Student: The target is a DUF4087 domain-containing protein from Burkholderiaceae.

Its sequence is: MNCRHLLRAFLVCLSIALLNSHALAQTRENRCGWLHNPTPANWWLDDKNGSWTLSTMGDKPVPGFDNLPDMTSRDWVVTNAGGHGYGCACIDMDTDKGSSTVTRVHSAKVLPLKRCKADRSLPAP

The starting minibinder is: MLSAEERRAFADKVREVFYRAIDDKGPDETAEAFLRRLARELGVSDEETEELLAFLKANPPDPDAEDPAEAMAAQIYAAIHMVRNRR

Predicted structure:
Amino acid sequence: MNCRHLLRAFLVCLSIALLNSHALAQTRENRCGWLHNPTPANWWLDDKNGSWTLSTMGDKPVPGFDNLPDMTSRDWVVTNAGGHGYGCACIDMDTDKGSSTVTRVHSAKVLPLKRCKADRSLPAP
Amino acid sequence: MLSAEERRAFADKVREVFYRAIDDKGPDETAEAFLRRLARELGVSDEETEELLAFLKANPPDPDAEDPAEAMAAQIYAAIHMVRNRR
């Protein structure tokens, strides 16, 4: 057995492990704002700090997004066929500060529409 | 890539400009001319404007929506958001 091959394999595995550890160092945040689903499989949250993509048609949703309850069952404004539209929600998520992206969804809560309408820190829906 | 603040400000601008553009619309302005005027006021490029028009044709606001003007404004915001965030 060649020691150089074992050492190279070990160093490659260590580098992969370090990359995976780096990718797991995310900030957990609870973000509240306008939850948009204007067309099938396209979801994002607009809050006071920006837009946070949760799902894009043709791509895998953010990990954990598919485990959320039906976010459209109440306090939901229909804008498109198939019950697509927007609502008010808080979403408990992990984000990567460097890229301003959502890396995981933990849970979500539907809010009354008036909560977002009255929140002057939010953009228009 | 826009900052979070710039993206938020744009969402507000879409609603403001839309309702102002509706208030200014005359009887002789076609829907397409209206949408092109709206796109210019929003600073949407000519290429993005064509994508916006195609999107709204494929995804018209629900005519049975409780507030049809709001449904249109929301679909316009959604179209621009999706065109710009595909890249």

Tutor: All the structures and outcomes we discuss are computed predictions, not measurements.

Student: Does changing the binder's R to I at position 15 and H to Y at position 81 raise binding?

Tutor: It doesn't; predicted binding falls sharply. R15, in helix 1, lies against target A124 and P125 and hydrogen-bonds to the P125 backbone. H81, in helix 4, rests on target W44. The mutant has no reliable docked position, and neither substitution can be blamed alone.

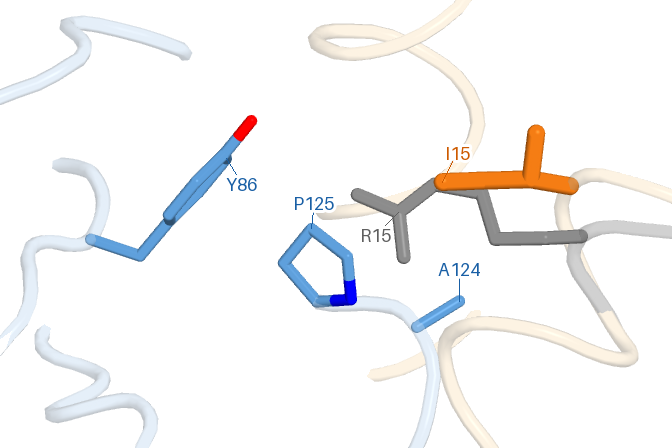
R to I at position 15 is overlaid on the earlier pose, with the old side chain gray, the new one orange, and target Y86, A124 and P125 blue. Only one of the repeated predictions is pictured each time, with dashes for its possible hydrogen bonds; some don't hold up in repeat predictions, and the text doesn't count them.

Student: Would R to F at position 15 with H to F at position 81 improve, impair or maintain binding?

Tutor: Likely impair it, greatly, and the modelled placement is uncertain. Phenylalanine offers a packing surface, but lacks the polar groups of both original side chains, which may matter here.

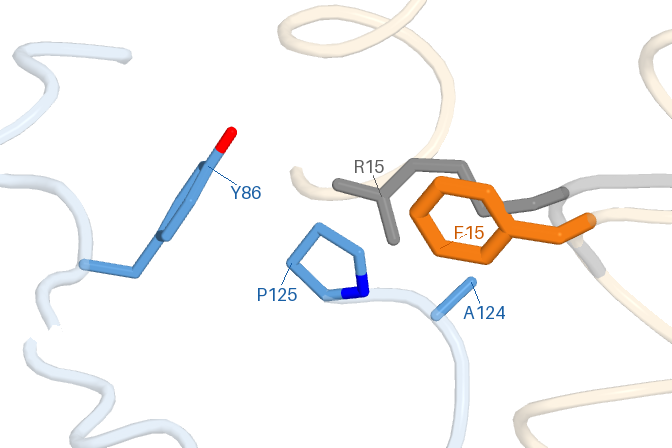
R to F at position 15 is shown with target Y86, A124 and P125.

Student: Is binding increased, decreased or unchanged by M to K at position 82?

Tutor: Decreased, steeply, in the prediction. The binder's M82 nestles against target N42 and W44. Lysine gives no dependable pose, perhaps because it brings a charge where a nonpolar tip fits.

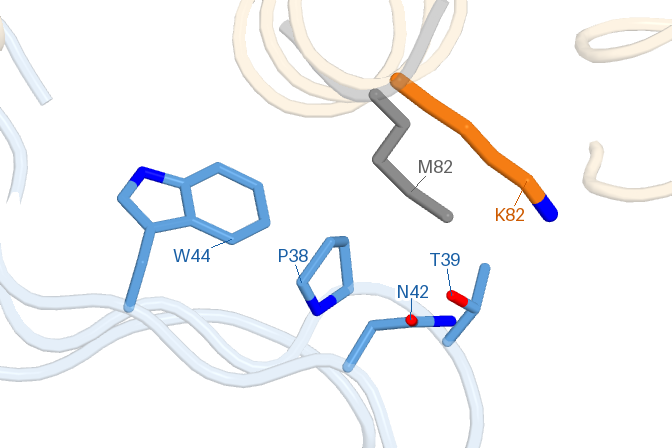
M to K at position 82 is overlaid on the earlier pose, beside target P38, N42 and W44.

Student: Does F to S at position 55 make a weaker or stronger partner?

Tutor: Much weaker, the prediction suggests. F55 in helix 3 leans on target T39, and the mutant cannot be placed with confidence. Serine is probably too small to replace the ring, which might also support the binder's fold.

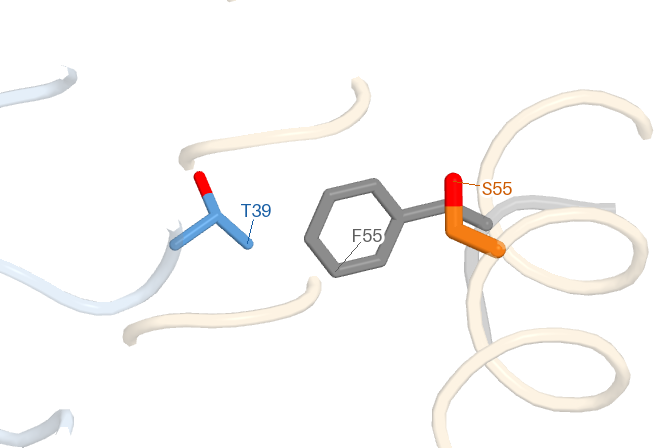
F to S at position 55 is overlaid on the earlier pose, beside target T39.

Student: Does D to S at position 12 with M to Q at position 82 raise binding?

Tutor: No, it lowers predicted binding and leaves the docking unclear. The binder's D12 touches target P123 and hydrogen-bonds to the A124 backbone. Serine may not reach as far, and glutamine may suit target W44 less than methionine does, but the effects aren't separable.

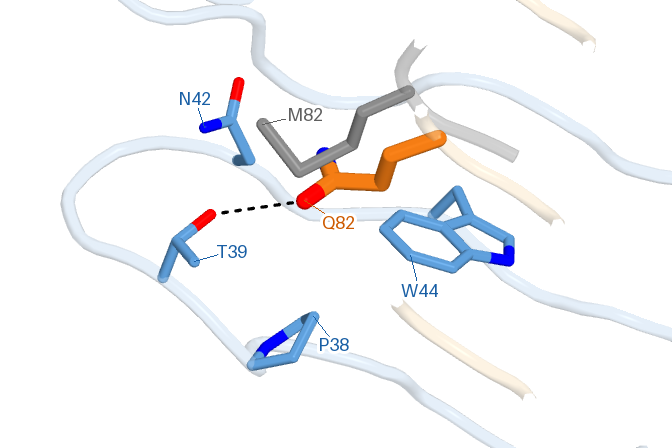
M to Q at position 82 is shown with target P38, N42 and W44.

Student: What do you expect from Q to G at position 75 with Y to E at position 77?

Tutor: Severely impaired binding is expected. The binder's Q75 hydrogen-bonds to target T79 and touches N80, while its Y77 contacts target H36 and W44 and hydrogen-bonds to W44 and D46. No trustworthy pose emerges. Glycine may loosen helix 4, and target D46 may repel glutamate.

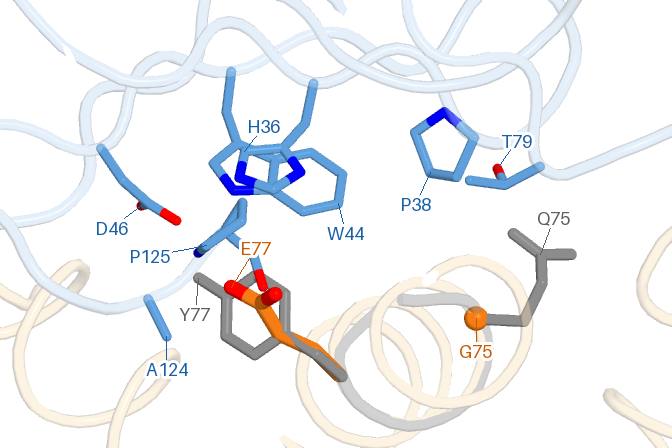
Y to E at position 77 and Q to G at position 75 are overlaid on the earlier pose, near target H36, W44, D46 and T79.

Student: How would you classify H to F at position 81 alone?

Tutor: As a large predicted decrease, with no settled pose. An aromatic ring alone seems insufficient beside target W44, so histidine's size or polarity may count. This substitution could account for the earlier double phenylalanine result.

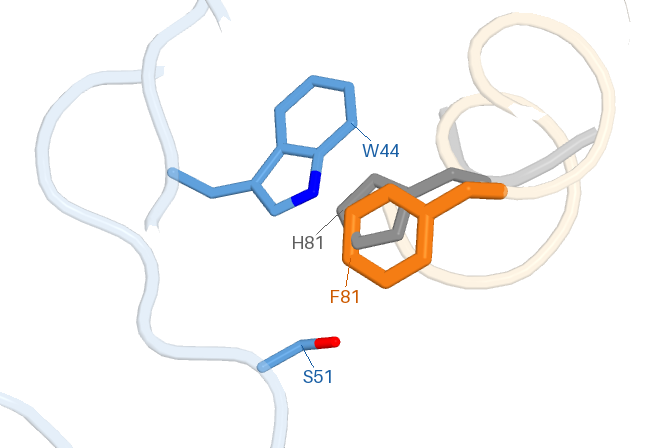
H to F at position 81 is shown with target W44 and S51.

Student: Is the mutant with R to E at position 8 weaker or stronger?

Tutor: Weaker, as modelled. The binder's R8 hydrogen-bonds to the backbone of target K48 and lies along K48 and P123. The new contacts are uncertain, but glutamate is shorter and cannot donate that bond.

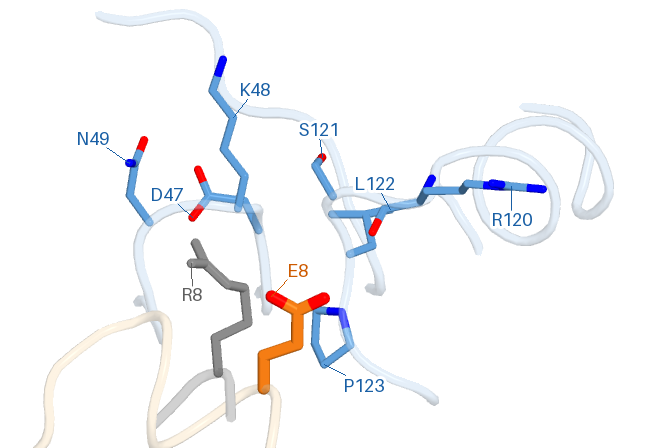
R to E at position 8 is shown with target K48, R120 and P123.

Student: Does Y to I at position 77 raise binding?

Tutor: It doesn't; computed binding drops, and the placement is doubtful. Isoleucine is hydrophobic, yet has neither a ring for target H36 and W44 nor a hydroxyl for D46, which plausibly explains the loss.

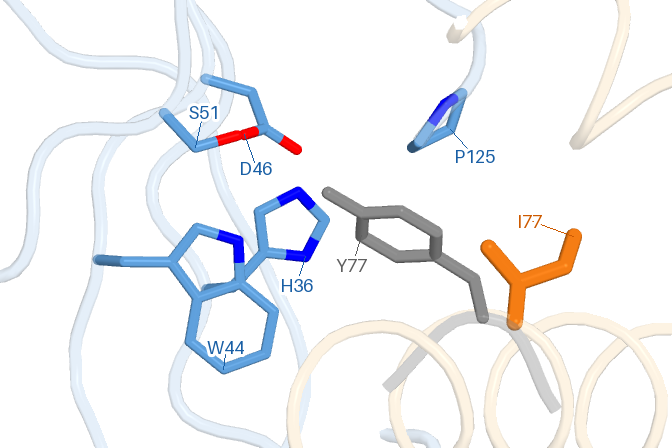
Y to I at position 77 is shown with target H36, W44 and D46.

Student: Would D to A at position 62 improve, impair or maintain binding?

Tutor: Likely improve it, by a large predicted margin, so this mutant replaces the starting design as the incumbent. Either residue in this binder loop touches target N80 and forms a backbone-to-backbone hydrogen bond with T79. Elsewhere, binder R8 gains packing with target L122, and binder Q75 with target T79. Alanine may avoid the cost of partly burying a charge.

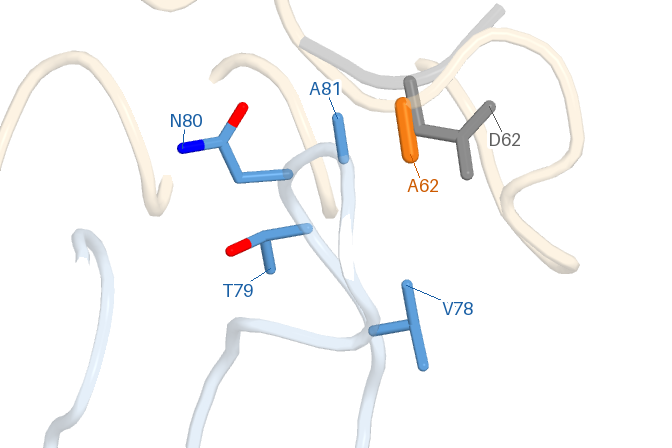
D to A at position 62 is shown with target V78, T79 and N80.

Student: On that incumbent, how do you classify E to L at position 70?

Tutor: Predicted binding is decreased. E70 in helix 4 hydrogen-bonds to target Y86, which leucine only grazes, so the polar bond seems useful. Binder R8 and A11 also lose contact with target L122 and P123, respectively.

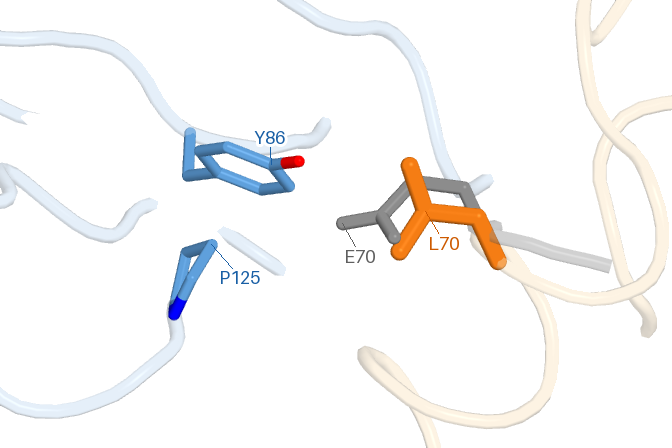
E to L at position 70 is shown with target Y86 and P125.

Student: Does I to T at position 76 with Y to D at position 77 make a weaker or stronger partner?

Tutor: Far weaker, by prediction, with no convincing pose. The incumbent's I76 has no consistent target contact, but its Y77 meets target H36 and P125 and hydrogen-bonds to D46. Aspartate may put like charges together, while threonine could disturb the helix.

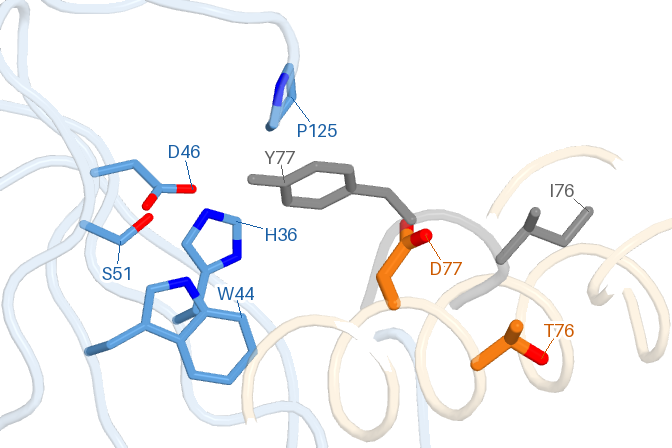
Y to D at position 77 and I to T at position 76 are shown with target H36, D46 and P125.

Student: Does D to Y at position 12 with N to Q at position 59 raise binding?

Tutor: No, predicted binding is much lower. Position 12 trades its hydrogen bond to the target's A124 backbone for one to the L122 backbone, and lies against P123 and A124. Glutamine keeps asparagine's contact with target T39 and bond to N80. Binder Q75 loses its packing with target T79, but the contacts don't readily explain so large a fall.

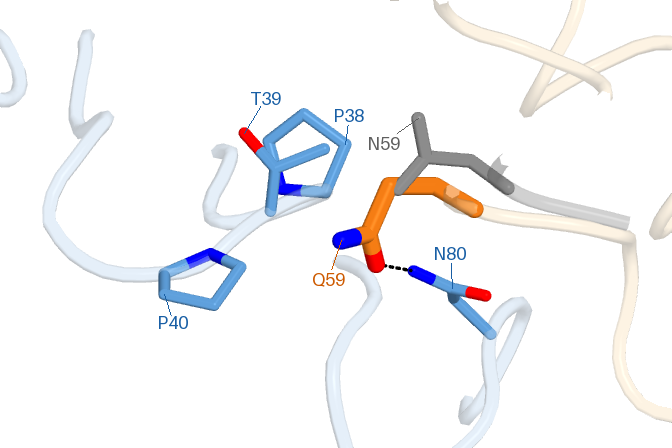
N to Q at position 59 is shown with target T39 and N80.

Student: What is your estimate for Y to F at position 77 with M to F at position 82?

Tutor: The pair is predicted to impair binding badly, and the docking is unresolved. Position 77 loses its hydroxyl for target D46, and a rigid ring at 82 may fit poorly against target N42 and W44. Either could be responsible.

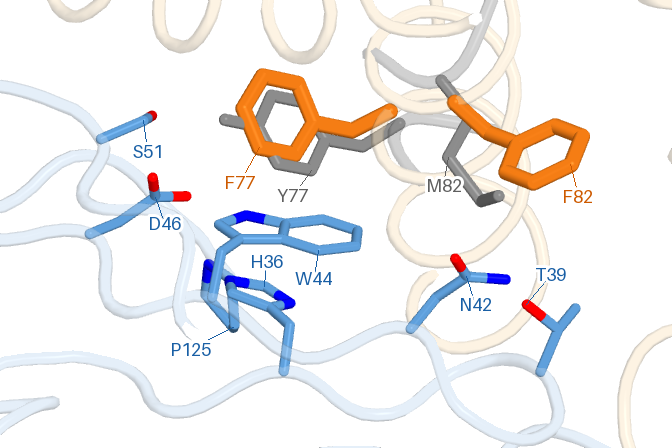
Y to F at position 77 and M to F at position 82 are shown with target N42, W44 and D46.

Student: Is binding increased, decreased or unchanged by R to Q at position 7 with R to F at position 15?

Tutor: Greatly decreased, as computed. Position 7 exchanges a hydrogen bond to the target's N49 backbone for contact with G50 and bonds to S51. Phenylalanine keeps target A124 but loses P125, backbone bond included. Binder R8 also loses its bond to target K48 and contact with L122. The losses seem to outweigh the gains.

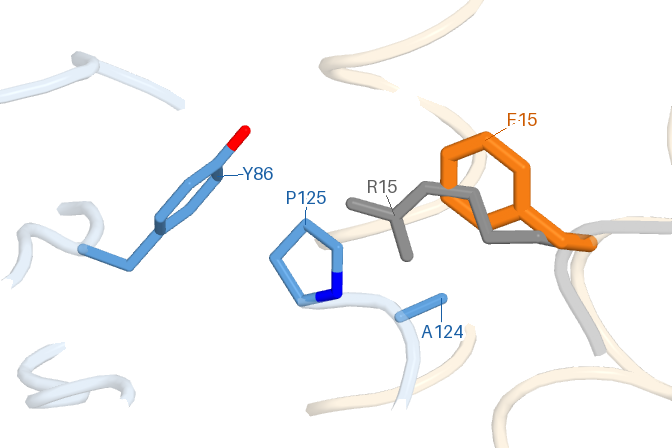
R to F at position 15 is shown with target Y86, A124 and P125.

Student: Does R to V at position 7 with Q to H at position 75 make a weaker or stronger partner?

Tutor: Stronger, the prediction suggests, and both join A62 in the incumbent. Valine gives up the bond to target N49 and sits against G50 and P123. Histidine, like glutamine, touches target T79 and N80, and binder A78 gains contact with target W44. Helix 1 loses some packing at target L122 and P123 and its bond to P125, so the contacts don't clearly explain the gain.

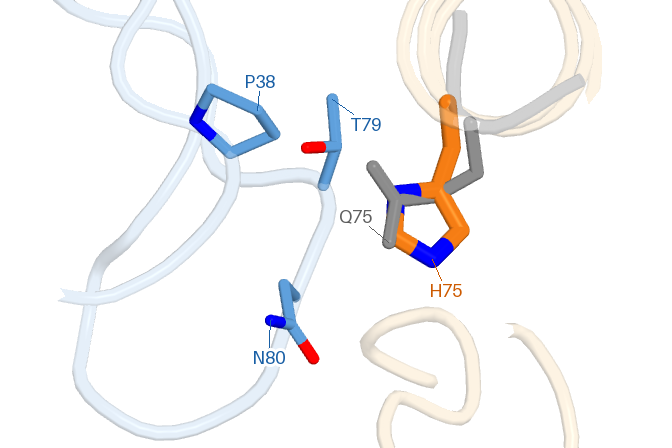
Q to H at position 75 is shown with target P38, T79 and N80.

Student: Does I to M at position 22 with A to S at position 74 raise binding?

Tutor: It does, in the prediction, and the incumbent takes both. Serine retains alanine's contact with target Y86 and adds a hydrogen bond to the P125 backbone. That bond is a plausible cause, since neither residue at 22 steadily touches the target, though methionine could act through the fold.

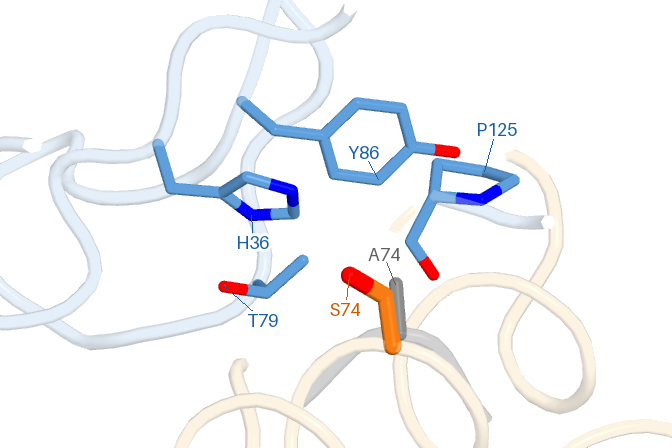
A to S at position 74 is shown with target Y86 and P125.

Student: Would A to S at position 11 with N to R at position 85 improve, impair or maintain binding?

Tutor: Likely impair it; the predicted drop is large. Binder A11 only brushes target P123 and A124, and binder N85 has no stable contact. Serine adds a hydrogen bond to the target's A124 backbone and arginine one to N42, while binder V7 and N59 gain contact with target S51 and T39, respectively. These gains leave the drop unexplained.

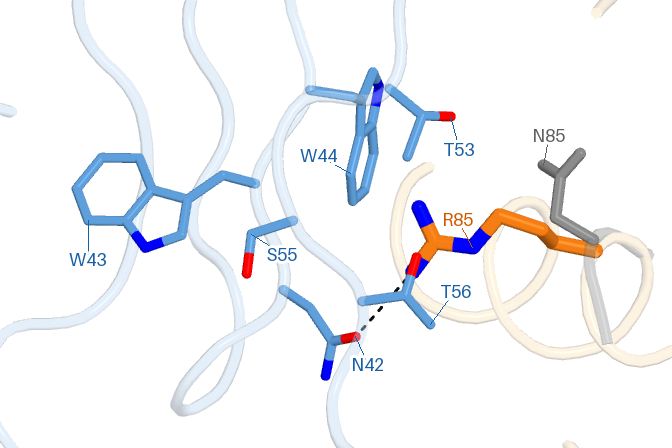
N to R at position 85 is shown with target N42, W43 and W44.

Student: Which design comes out best overall?

Tutor: The incumbent, predicted to bind far better than the start. It carries R to V at position 7, I to M at position 22, D to A at position 62, A to S at position 74 and Q to H at position 75.

Its sequence is: MLSAEEVRAFADKVREVFYRAMDDKGPDETAEAFLRRLARELGVSDEETEELLAFLKANPPAPDAEDPAEAMASHIYAAIHMVRNRR

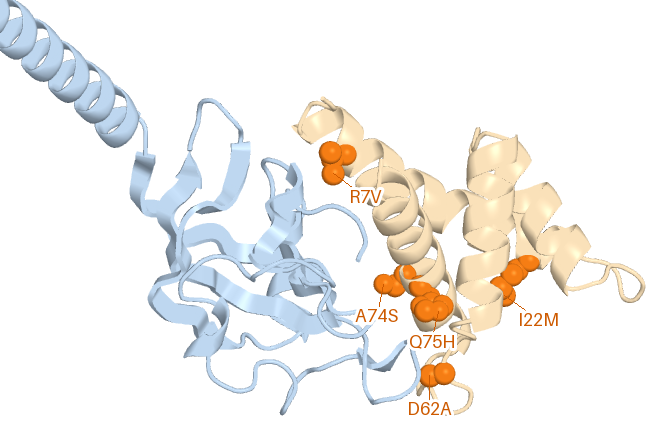
The final complex shows the target in pale blue and the binder in pale orange, with side chains that differ from the start as orange spheres.

Student: What does this target want from a binder?

Tutor: The predictions favor a helix 4 with tyrosine at 77 for target H36 and D46, histidine at 81 against W44, and flexible, nonpolar methionine at 82 among P38, N42 and W44. They also favor bulky F55 on target T39, a hydrogen-bonding residue at 70, and small, uncharged A62 where the loop pairs with target T79. In helix 1, they support keeping R8, D12 and R15 along the target's C-terminal loop. Binder V7, S74 and H75 are favored too, though only as parts of paired substitutions.

They argue against replacing the binder's Y77, putting phenylalanine at 81 or lysine at 82, reversing the charge at 8, or shrinking 55 to serine. Extra hydrogen bonds alone don't ensure better predicted binding.